The target was a bacterial DUF2283 domain-containing protein: MQITYDREVDALYIRFLKATVTTREVAEGIAVDYAADGRVAGIEILDANKRLKDLEVLRHVVFEETGPDTSTPT

The starting antibody Fv, numbered sequentially along its heavy (H:) and light (L:) chains, was: VH: EVQLVESGGGVVQPGGSLRLSCVASGFFFRYHHMNWVRQAPGKGLEWVAFVMLKGVKTYYAESVRGRFTISRDDSKNTVFLQMDSLRPEDTAIYYCAKDQWGAAARPRGFQLDHWGQGTLVTVSS VL: QSALTQPASVSGSPGQSITISCTGTSSDVENLDYASWYRQHPGEAPKAIIFDVSVRPSGISNRFSGSKFGNTASLTISGLQAEDEADYYCAAVTSSNQLLFGGGTKVTVL

This is the structural model for those sequences.
């Protein structure tokens, strides 16, 4: 996964896979890039400073696997 | 269906001006960079100009820098090419072309996935 | 001279494979990692065939493939058909944010 921010455009891009894409807006200033097979290739956020209000979130990325642990019933 | 429709071509004398328009439909225009590419009669393709989404950056071929201005109006899904101080060597079919990539997808820009049918500009006395 | 060099013409018989080369000839075109290819039938607008060296846009036959070795990008057309007769242009981006097209290659199907 690659996250890029373009200061000149004020646009954020999250890339999940390298493919040719079709871009579809899902909300104002937020679009999803789909690969030909329908997988999500990326997410585009325009006017990122306004929409995220604090780009500091890009400095604190945490990945956690959550959900019920079904391996040890009580 | 992605469609790009150029207009504004015509015959003009050297030193004259023309403004080309390209109306886009079938995609979310404001998420994509846009380009103009020209082809002189019997010649190959020559890139002319690039406009980034939101119009923040523009790039020009050296042959047109200072004479041509690319711009966009996202509310009308339209790209413009203002051509001033026209010369005979500017005679060509001018194509509008959509970039596959938009927002922050550098350096992958200039991947021209859809092209219009072009508009003819003739510069002659 | 063009900074991207293509052969002026390439020909082949139906069913054969042909390859079109595209070689960068200046320091400004040192890296063809984002090379693209466009096909143009007579009287028509160009159509994208290959992006990013080897990625086919939707609707492009798998008979078209792209590759890169060093400073040369290649377009290969397998199973050559009459409809493949067209002009083919490679393109690359310079370090100064210029898009350059090669001079074009006329493909003839014998």
């Amino acid at each position: 996964m690659q996250i890029t921010y373009d200061r000149e455009v004020d646009a954020l891009y999250i890339r999940f896979l390298k493919a040719t894409v079709t871009t579809r807006e899902v909300a104002e200033g937020i679009a999803v890039d789909y690969a030909a097979d329908g997988r999500v290739a990326g997410i585009e956020i325009l006017d990122a400073n306004k929409r995220l209000k604090d780009l500091e979130v890009l400095r604190h990325v945490v990945f956690e696997e959550t959900g019920p642990d079904t391996s040890t019933p009580t | 269906e992605v469609q790009l429709v150029e207009s504004g071509g015509g015959v003009v004398q050297p030193g004259g001006s023309l403004r080309l328009s390209c109306v886009a439909s079938g995609f979310f225009f404001r998420y994509h960079h846009m380009n103009w590419v020209r082809q002189a009669p019997g010649k190959g393709l020559e890139w002319v100009a690039f406009v980034m989404l939101k119009g923040v950056k523009t790039y020009y071929a050296e042959s047109v820098r200072g004479r041509f201005t690319i711009s966009r109006d996202d509310s009308k899904n339209t790209v413009f090419l203002q051509m001033d101080s026209l010369r005979p060597e500017d005679t060509a079919i001018y194509y509008c072309a959509k970039d596959q990539w938009g927002a922050a997808a550098r350096p992958r820009g200039f991947q021209l996935d859809h092209w219009g049918q072009g508009t003819l500009v003739t510069v002659s006395s | 001279q063009s900074a991207l060099t293509q052969p002026a013409s390439v020909s082949g018989s139906p069913g054969q494979s042909i390859t079109i080369s595209c070689t960068g000839t200046s320091s400004d075109v040192e890296n063809l990692d984002y090379a693209s290819w466009y096909r143009q039938h007579p009287g028509e607008a160009p159509k994208a065939i290959i992006f990013d060296v080897s990625v086919r846009p939707s609707g492009i036959s798998n008979r078209f493939s792209g590759s890169k070795f060093g400073n040369t990008a290649s377009l290969t057309i397998s199973g050559l058909q009459a409809e493949d007769e067209a002009d083919y242009y490679c393109a690359a981006v310079t370090s100064s944010n210029q898009l350059l097209f090669g001079g074009g290659t006329k493909v003839t199907v014998l």

All structures and effects on binding described here were computed predictions, not laboratory measurements.

Design 1 combined H:R108L with L:P57L, and the predicted verdict was an improved binder. Neither arginine nor leucine at H:108, in CDR-H3, held a steady target contact in these models. In CDR-L2, L:L57 rested against target T20, which the proline had only grazed. H:H32 also gained contact with target T23, while H:Q100 lost its packing against target T20. The gain could not be assigned to either mutation from this comparison, and both were carried forward in the incumbent, the best design so far.

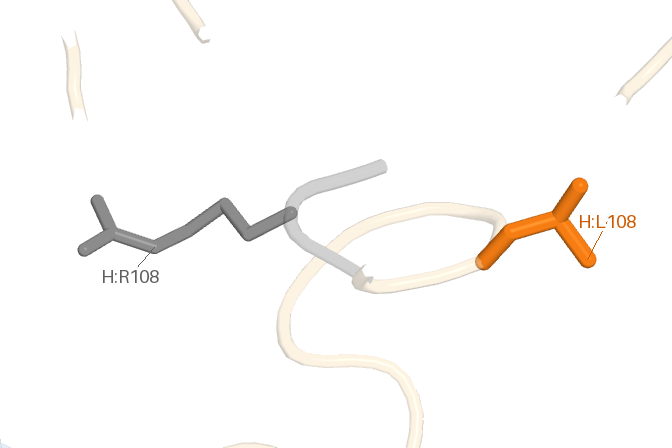
H:R108L, with the old binder overlaid on the new pose, the old side chain gray and the new one orange; target residues, blue in close-ups, were too distant to be drawn. The close-ups each come from a single predicted structure, whose polar contacts are dashed; a bond that most other predictions lack is treated as absent in the text.

Design 2 paired H:F28R with H:K54G, and predicted affinity fell far below the incumbent's. H:F28 in CDR-H1 had lain against target R24 and E25, while H:K54 in CDR-H2 had formed a salt bridge with target D47 and a hydrogen bond to the backbone of target V9. The variant could not be placed reliably on the target. Loss of the aromatic packing, the charge pair or both may have been responsible.

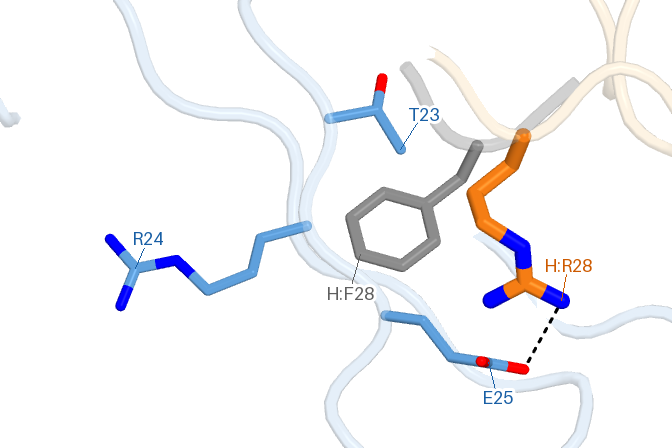
H:F28R with target T23, R24 and E25.

Design 3 introduced H:Y31K and H:L53N, which seemed to hurt modelled binding severely. H:Y31 in CDR-H1 had nestled among target T23, E25, G29, I30, A31, E44 and L46, hydrogen bonding to E25 and the backbone of G29 and I30. H:L53 in CDR-H2 had covered target V9. No dependable binding mode emerged, plausibly because lysine could not reproduce the tyrosine's ring and hydroxyl, or because asparagine suited the nonpolar valine poorly.

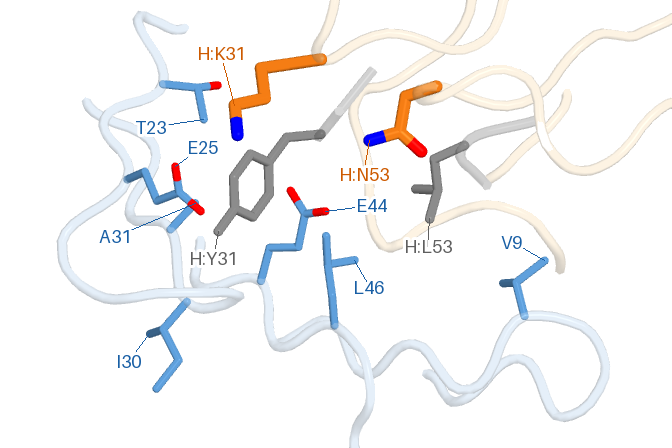
H:Y31K and H:L53N with target V9, T23, E25, I30, A31, E44 and L46.

Design 4 carried L:D52P and L:S58V in CDR-L2, and its engagement with the target was expected to remain steady. The proline gave up the aspartate's salt bridge with target R15 and its contact with target K18. L:V58 brushed target T20, as the serine had, and also A36, while framework residue L:F51 lost contact with target T20. These lost interactions thus appeared dispensable, but the incumbent was kept.

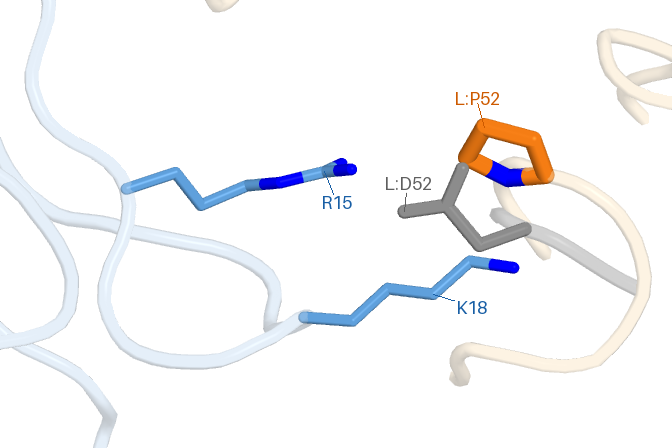
L:D52P with target R15 and K18.

In design 5, as a result of H:A105G, predicted affinity was neither gained nor lost. The CDR-H3 alanine had leaned on target Y13, whereas the glycine only skimmed target T4. The methyl group apparently contributed little, and the mutation was not adopted.

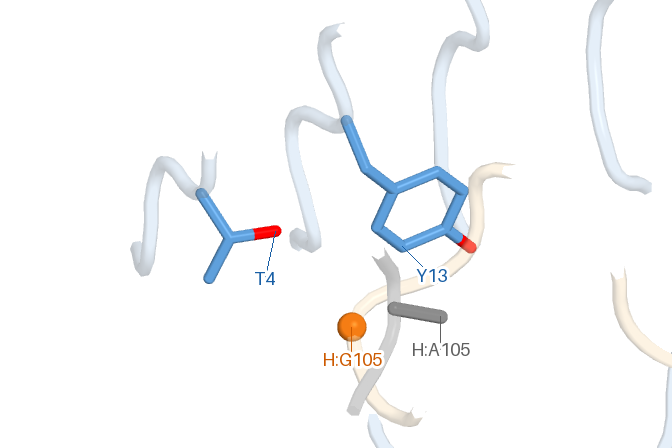
H:A105G with target T4 and Y13.

Design 6, the H:K57N variant, was computed to be an equivalent binder. The CDR-H2 lysine had formed salt bridges with target D6 and E8, and the asparagine offered a hydrogen bond to E8 in their place. A neutral polar group therefore seemed adequate beside this acidic patch. The incumbent retained its lysine.

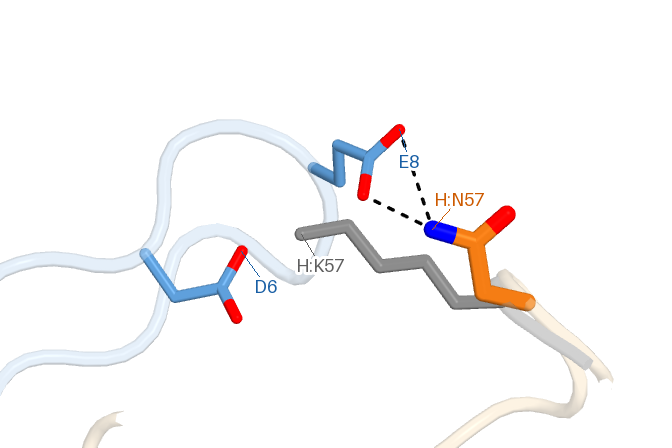
H:K57N with target D6 and E8.

Design 7 joined H:L53W to H:A104S and left predicted affinity greatly diminished relative to the incumbent. H:L53 had contacted target V9, and H:A104 in CDR-H3 had sat against target T4, Y5 and D6. The new complex was too uncertain for its contacts to be read. The indole may have been too bulky, or the serine hydroxyl costly to bury, but the two effects were not separated.

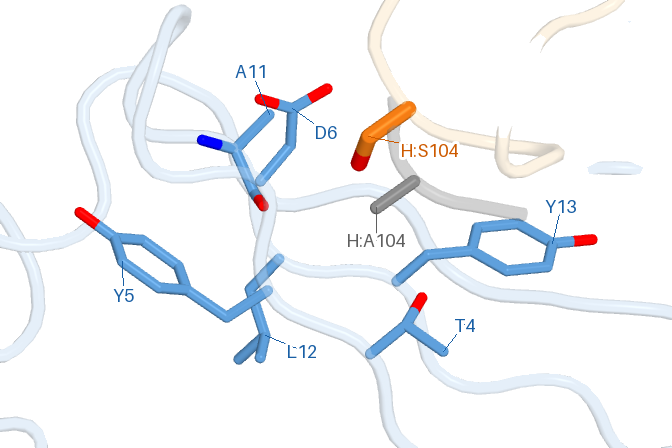
H:A104S with target T4, Y5, D6, A11, L12 and Y13.

Design 8 brought in H:L53I and H:K57R, which appeared to help predicted binding. The isoleucine traded the leucine's packing against target V9 for light contact with V9, A11 and L46. The arginine preserved the lysine's salt bridges to target D6 and E8 and its packing against E8. These similar contacts did not clearly explain the gain or show which mutation supplied it. Both entered the incumbent.

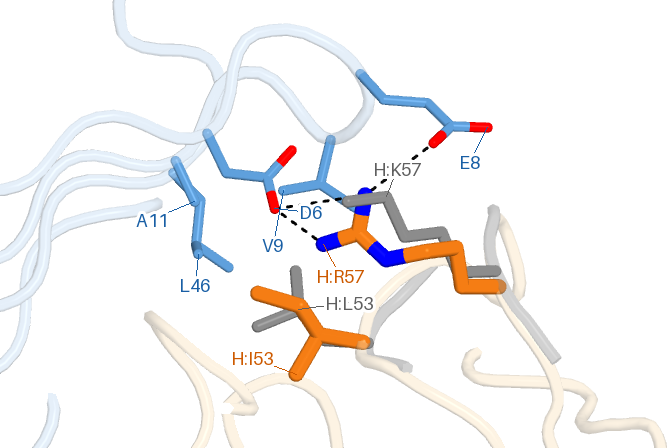
H:K57R and H:L53I with target D6, E8, V9, A11 and L46.

Design 9 made the reversion H:L108R, and engagement with the target was predicted to fade. In the incumbent's model, H:L108 now lay against target R15, and the restored arginine put a positive charge near that positive side chain. Repulsion was a likely cause, perhaps with the loss of packing. This isolated change supported a benefit from the leucine introduced in design 1, and it stayed.

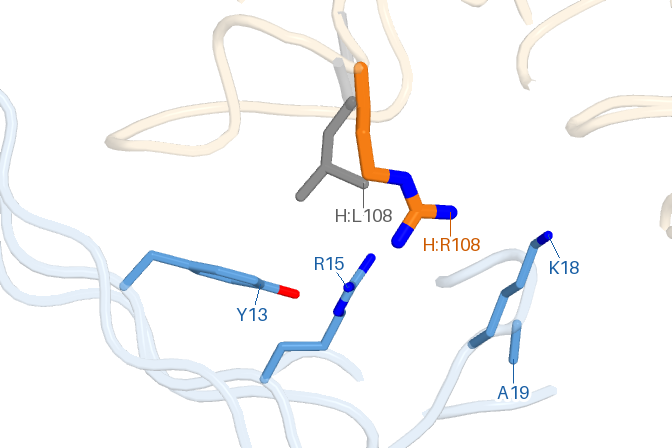
H:L108R with target Y13, R15, K18 and A19.

In design 10, H:R30K and H:W101P produced no clear gain or loss of computed affinity. H:R30 in CDR-H1 had formed salt bridges with target E25 and E28 while lying near the like-charged target R51. The lysine kept the E25 bridge and met target L46. In CDR-H3, the proline retained the tryptophan's contact with target V21 and exchanged target Y13 for D33. Elsewhere, H:Q100 regained packing against target T20 and H:R57 lost its bridge to target D6. The large indole seemed replaceable, although neither mutation was adopted from this design.

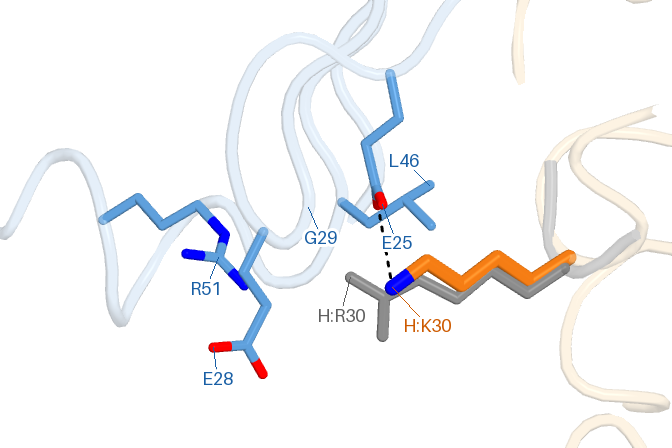
H:R30K with target E25, E28, G29, L46 and R51.

Design 11 combined H:R30T with L:R56H, and the modelled verdict was an impaired binder. The threonine lost the salt bridges to target E25 and E28 and made only glancing contact with target L46. In CDR-L2, L:H56 formed a hydrogen bond through its backbone to target T20, which the arginine had scarcely reached. Removing the positive charge at H:30 was a plausible cause, though a light-chain contribution could not be excluded.

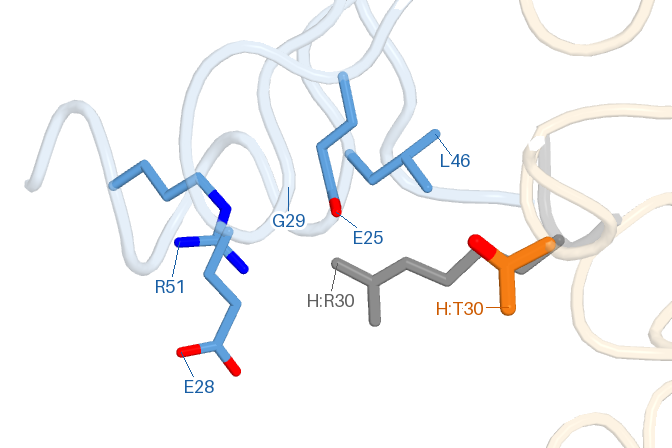
H:R30T with target E25, E28, G29, L46 and R51.

Design 12 carried H:R30K alone and retained the incumbent's predicted affinity. The lysine again paired with target E25 and rested on target L46, without the bridge to target E28. Taken with the threonine variant, this suggested that a long, positive side chain mattered more than arginine specifically. The incumbent was unchanged.

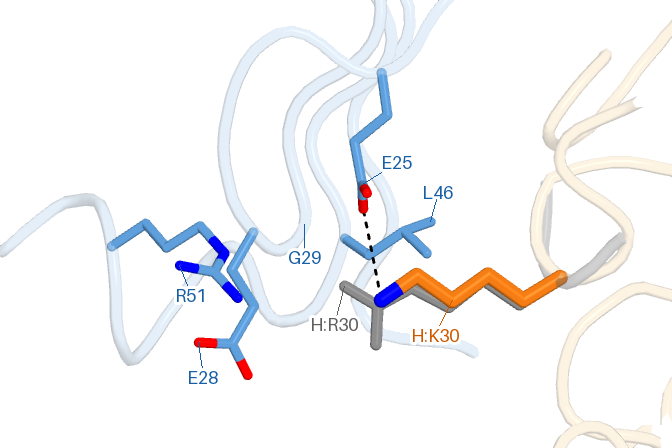
H:R30K with target E25, E28, G29, L46 and R51.

Design 13 introduced L:V55L, which seemed to help modelled binding. The CDR-L2 valine had touched target A19 and T20, and the longer leucine instead lay against K18 and A19 in the same target loop. Its extra reach probably gave a better fit against the aliphatic part of that lysine. The mutation was carried forward.

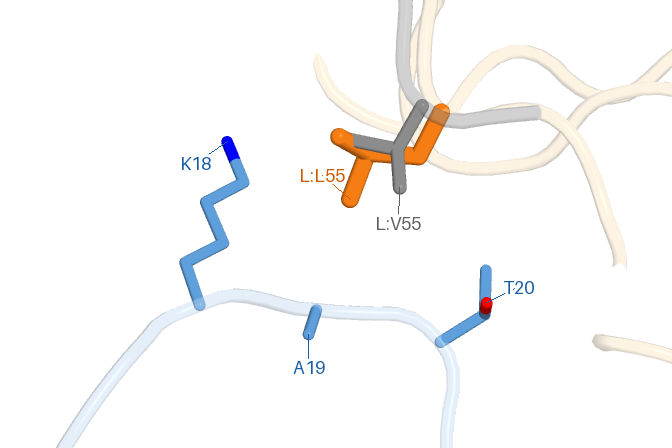
L:V55L with target K18, A19 and T20.

Design 14 placed H:M52D and H:V56N in CDR-H2, and predicted engagement held steady. The aspartate stayed against target V9, as the methionine had. The asparagine replaced the valine's packing against target E8 and V9 with a hydrogen bond to the E8 backbone. H:Y31 gained contact with target E44, while H:R57 lost its salt bridge to target E8. These exchanges may have offset one another, and the incumbent stood.

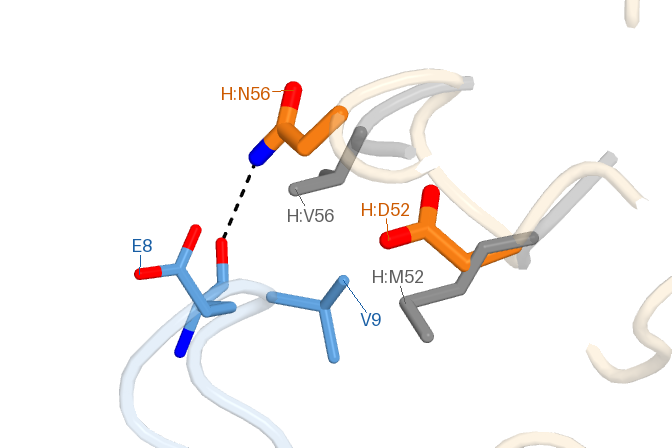
H:V56N and H:M52D with target E8 and V9.

In design 15, as a result of H:F28R and H:Y31A, much of the predicted affinity was lost. The mutations removed the phenyl ring beside target R24 and E25 along with the tyrosine's broad packing and its hydrogen bonds to target E25, G29 and I30. No trustworthy placement on the target remained. As in designs 2 and 3, the result pointed to the CDR-H1 aromatics as anchors without isolating either.

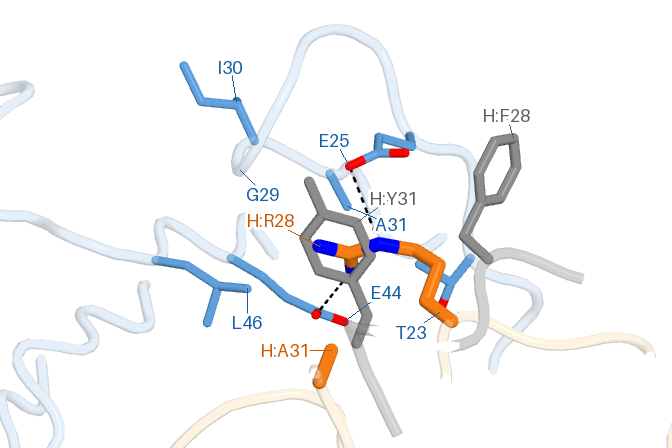
H:Y31A and H:F28R with target T23, E25, G29, I30, A31, E44 and L46.

Design 16, the variant bearing H:M52D and H:W101P, was predicted to be an improved binder. H:D52 maintained contact with target V9, and H:P101 sat against target V21 and E44, where the tryptophan had met Y13 and V21. H:Y31 also gained contact with target E44. Meanwhile, target E8 lost its contact with H:V56 and its salt bridge with H:R57, and H:Q100 lost packing against target V21. The contacts offered no clear explanation. Each mutation had earlier appeared in a neutral pair, so the benefit may have depended on their combination or on the surrounding sequence. Both joined the incumbent.

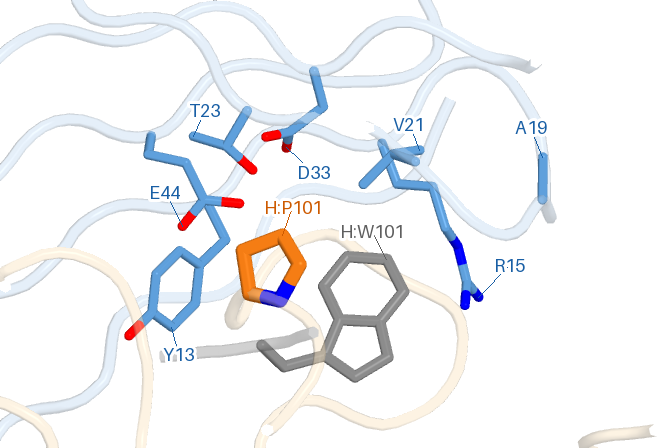
H:W101P with target Y13, R15, A19, V21, T23, D33 and E44.

Design 17 carried H:K54W, and computed affinity dropped sharply against the incumbent. The tryptophan preserved the packing against target V9 and the hydrogen bond to its backbone, and it added contact with target L46. However, the lysine's salt bridge to target D47 disappeared, as did one that H:R30 had made to the same aspartate in the incumbent. Added hydrophobic contact apparently could not replace this charge pairing, a reading also consistent with the glycine in design 2.

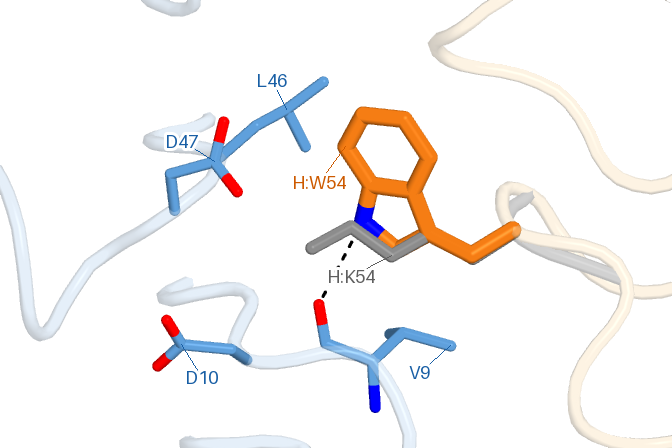
H:K54W with target V9, D10, L46 and D47.

The best design overall was design 16, which had a confidently modelled interface and was predicted to bind far better than the starting Fv. It carried H:M52D, H:L53I, H:K57R, H:W101P, H:R108L, L:V55L and L:P57L.

Its sequence was: VH: EVQLVESGGGVVQPGGSLRLSCVASGFFFRYHHMNWVRQAPGKGLEWVAFVDIKGVRTYYAESVRGRFTISRDDSKNTVFLQMDSLRPEDTAIYYCAKDQPGAAARPLGFQLDHWGQGTLVTVSS VL: QSALTQPASVSGSPGQSITISCTGTSSDVENLDYASWYRQHPGEAPKAIIFDVSLRLSGISNRFSGSKFGNTASLTISGLQAEDEADYYCAAVTSSNQLLFGGGTKVTVL

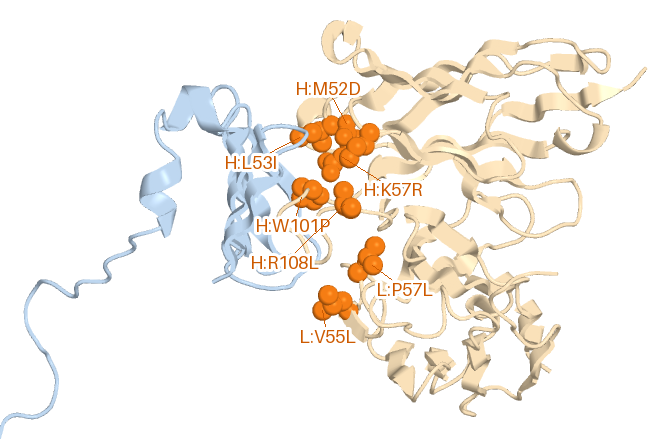
The whole final complex, with the target pale blue, the binder pale orange and the side chains that differ from the start as orange spheres.

Taken together, the predictions favored a binder with aromatic anchors in CDR-H1 and positive charges facing the target's acidic residues. H:Y31 supplied broad packing and hydrogen bonds around target E25, G29 and I30, with H:F28 alongside at target R24 and E25, although neither was mutated alone. The clearest charge preference was for lysine at H:54, opposite target D47. Arginine and lysine served about equally at H:30, whereas the charge at H:57 appeared optional.

Around these positions, the predictions favored moderately sized aliphatic side chains. Single mutations supported leucine at L:55, against target K18, and at H:108, near target R15. Leucine at L:57, against target T20, was supported only as part of a pair, as were isoleucine at H:53 with arginine at H:57, and aspartate at H:52 with proline at H:101. Positions H:56, H:105, L:52 and L:58 tolerated the replacements tried.

The predictions argued against placing a positive charge beside target R15 or trading the salt bridge to target D47 for hydrophobic bulk. On the less direct evidence of paired mutations, they also disfavored threonine at H:30, asparagine or tryptophan at H:53, serine at H:104, and removal of the aromatic ring at H:28 or H:31.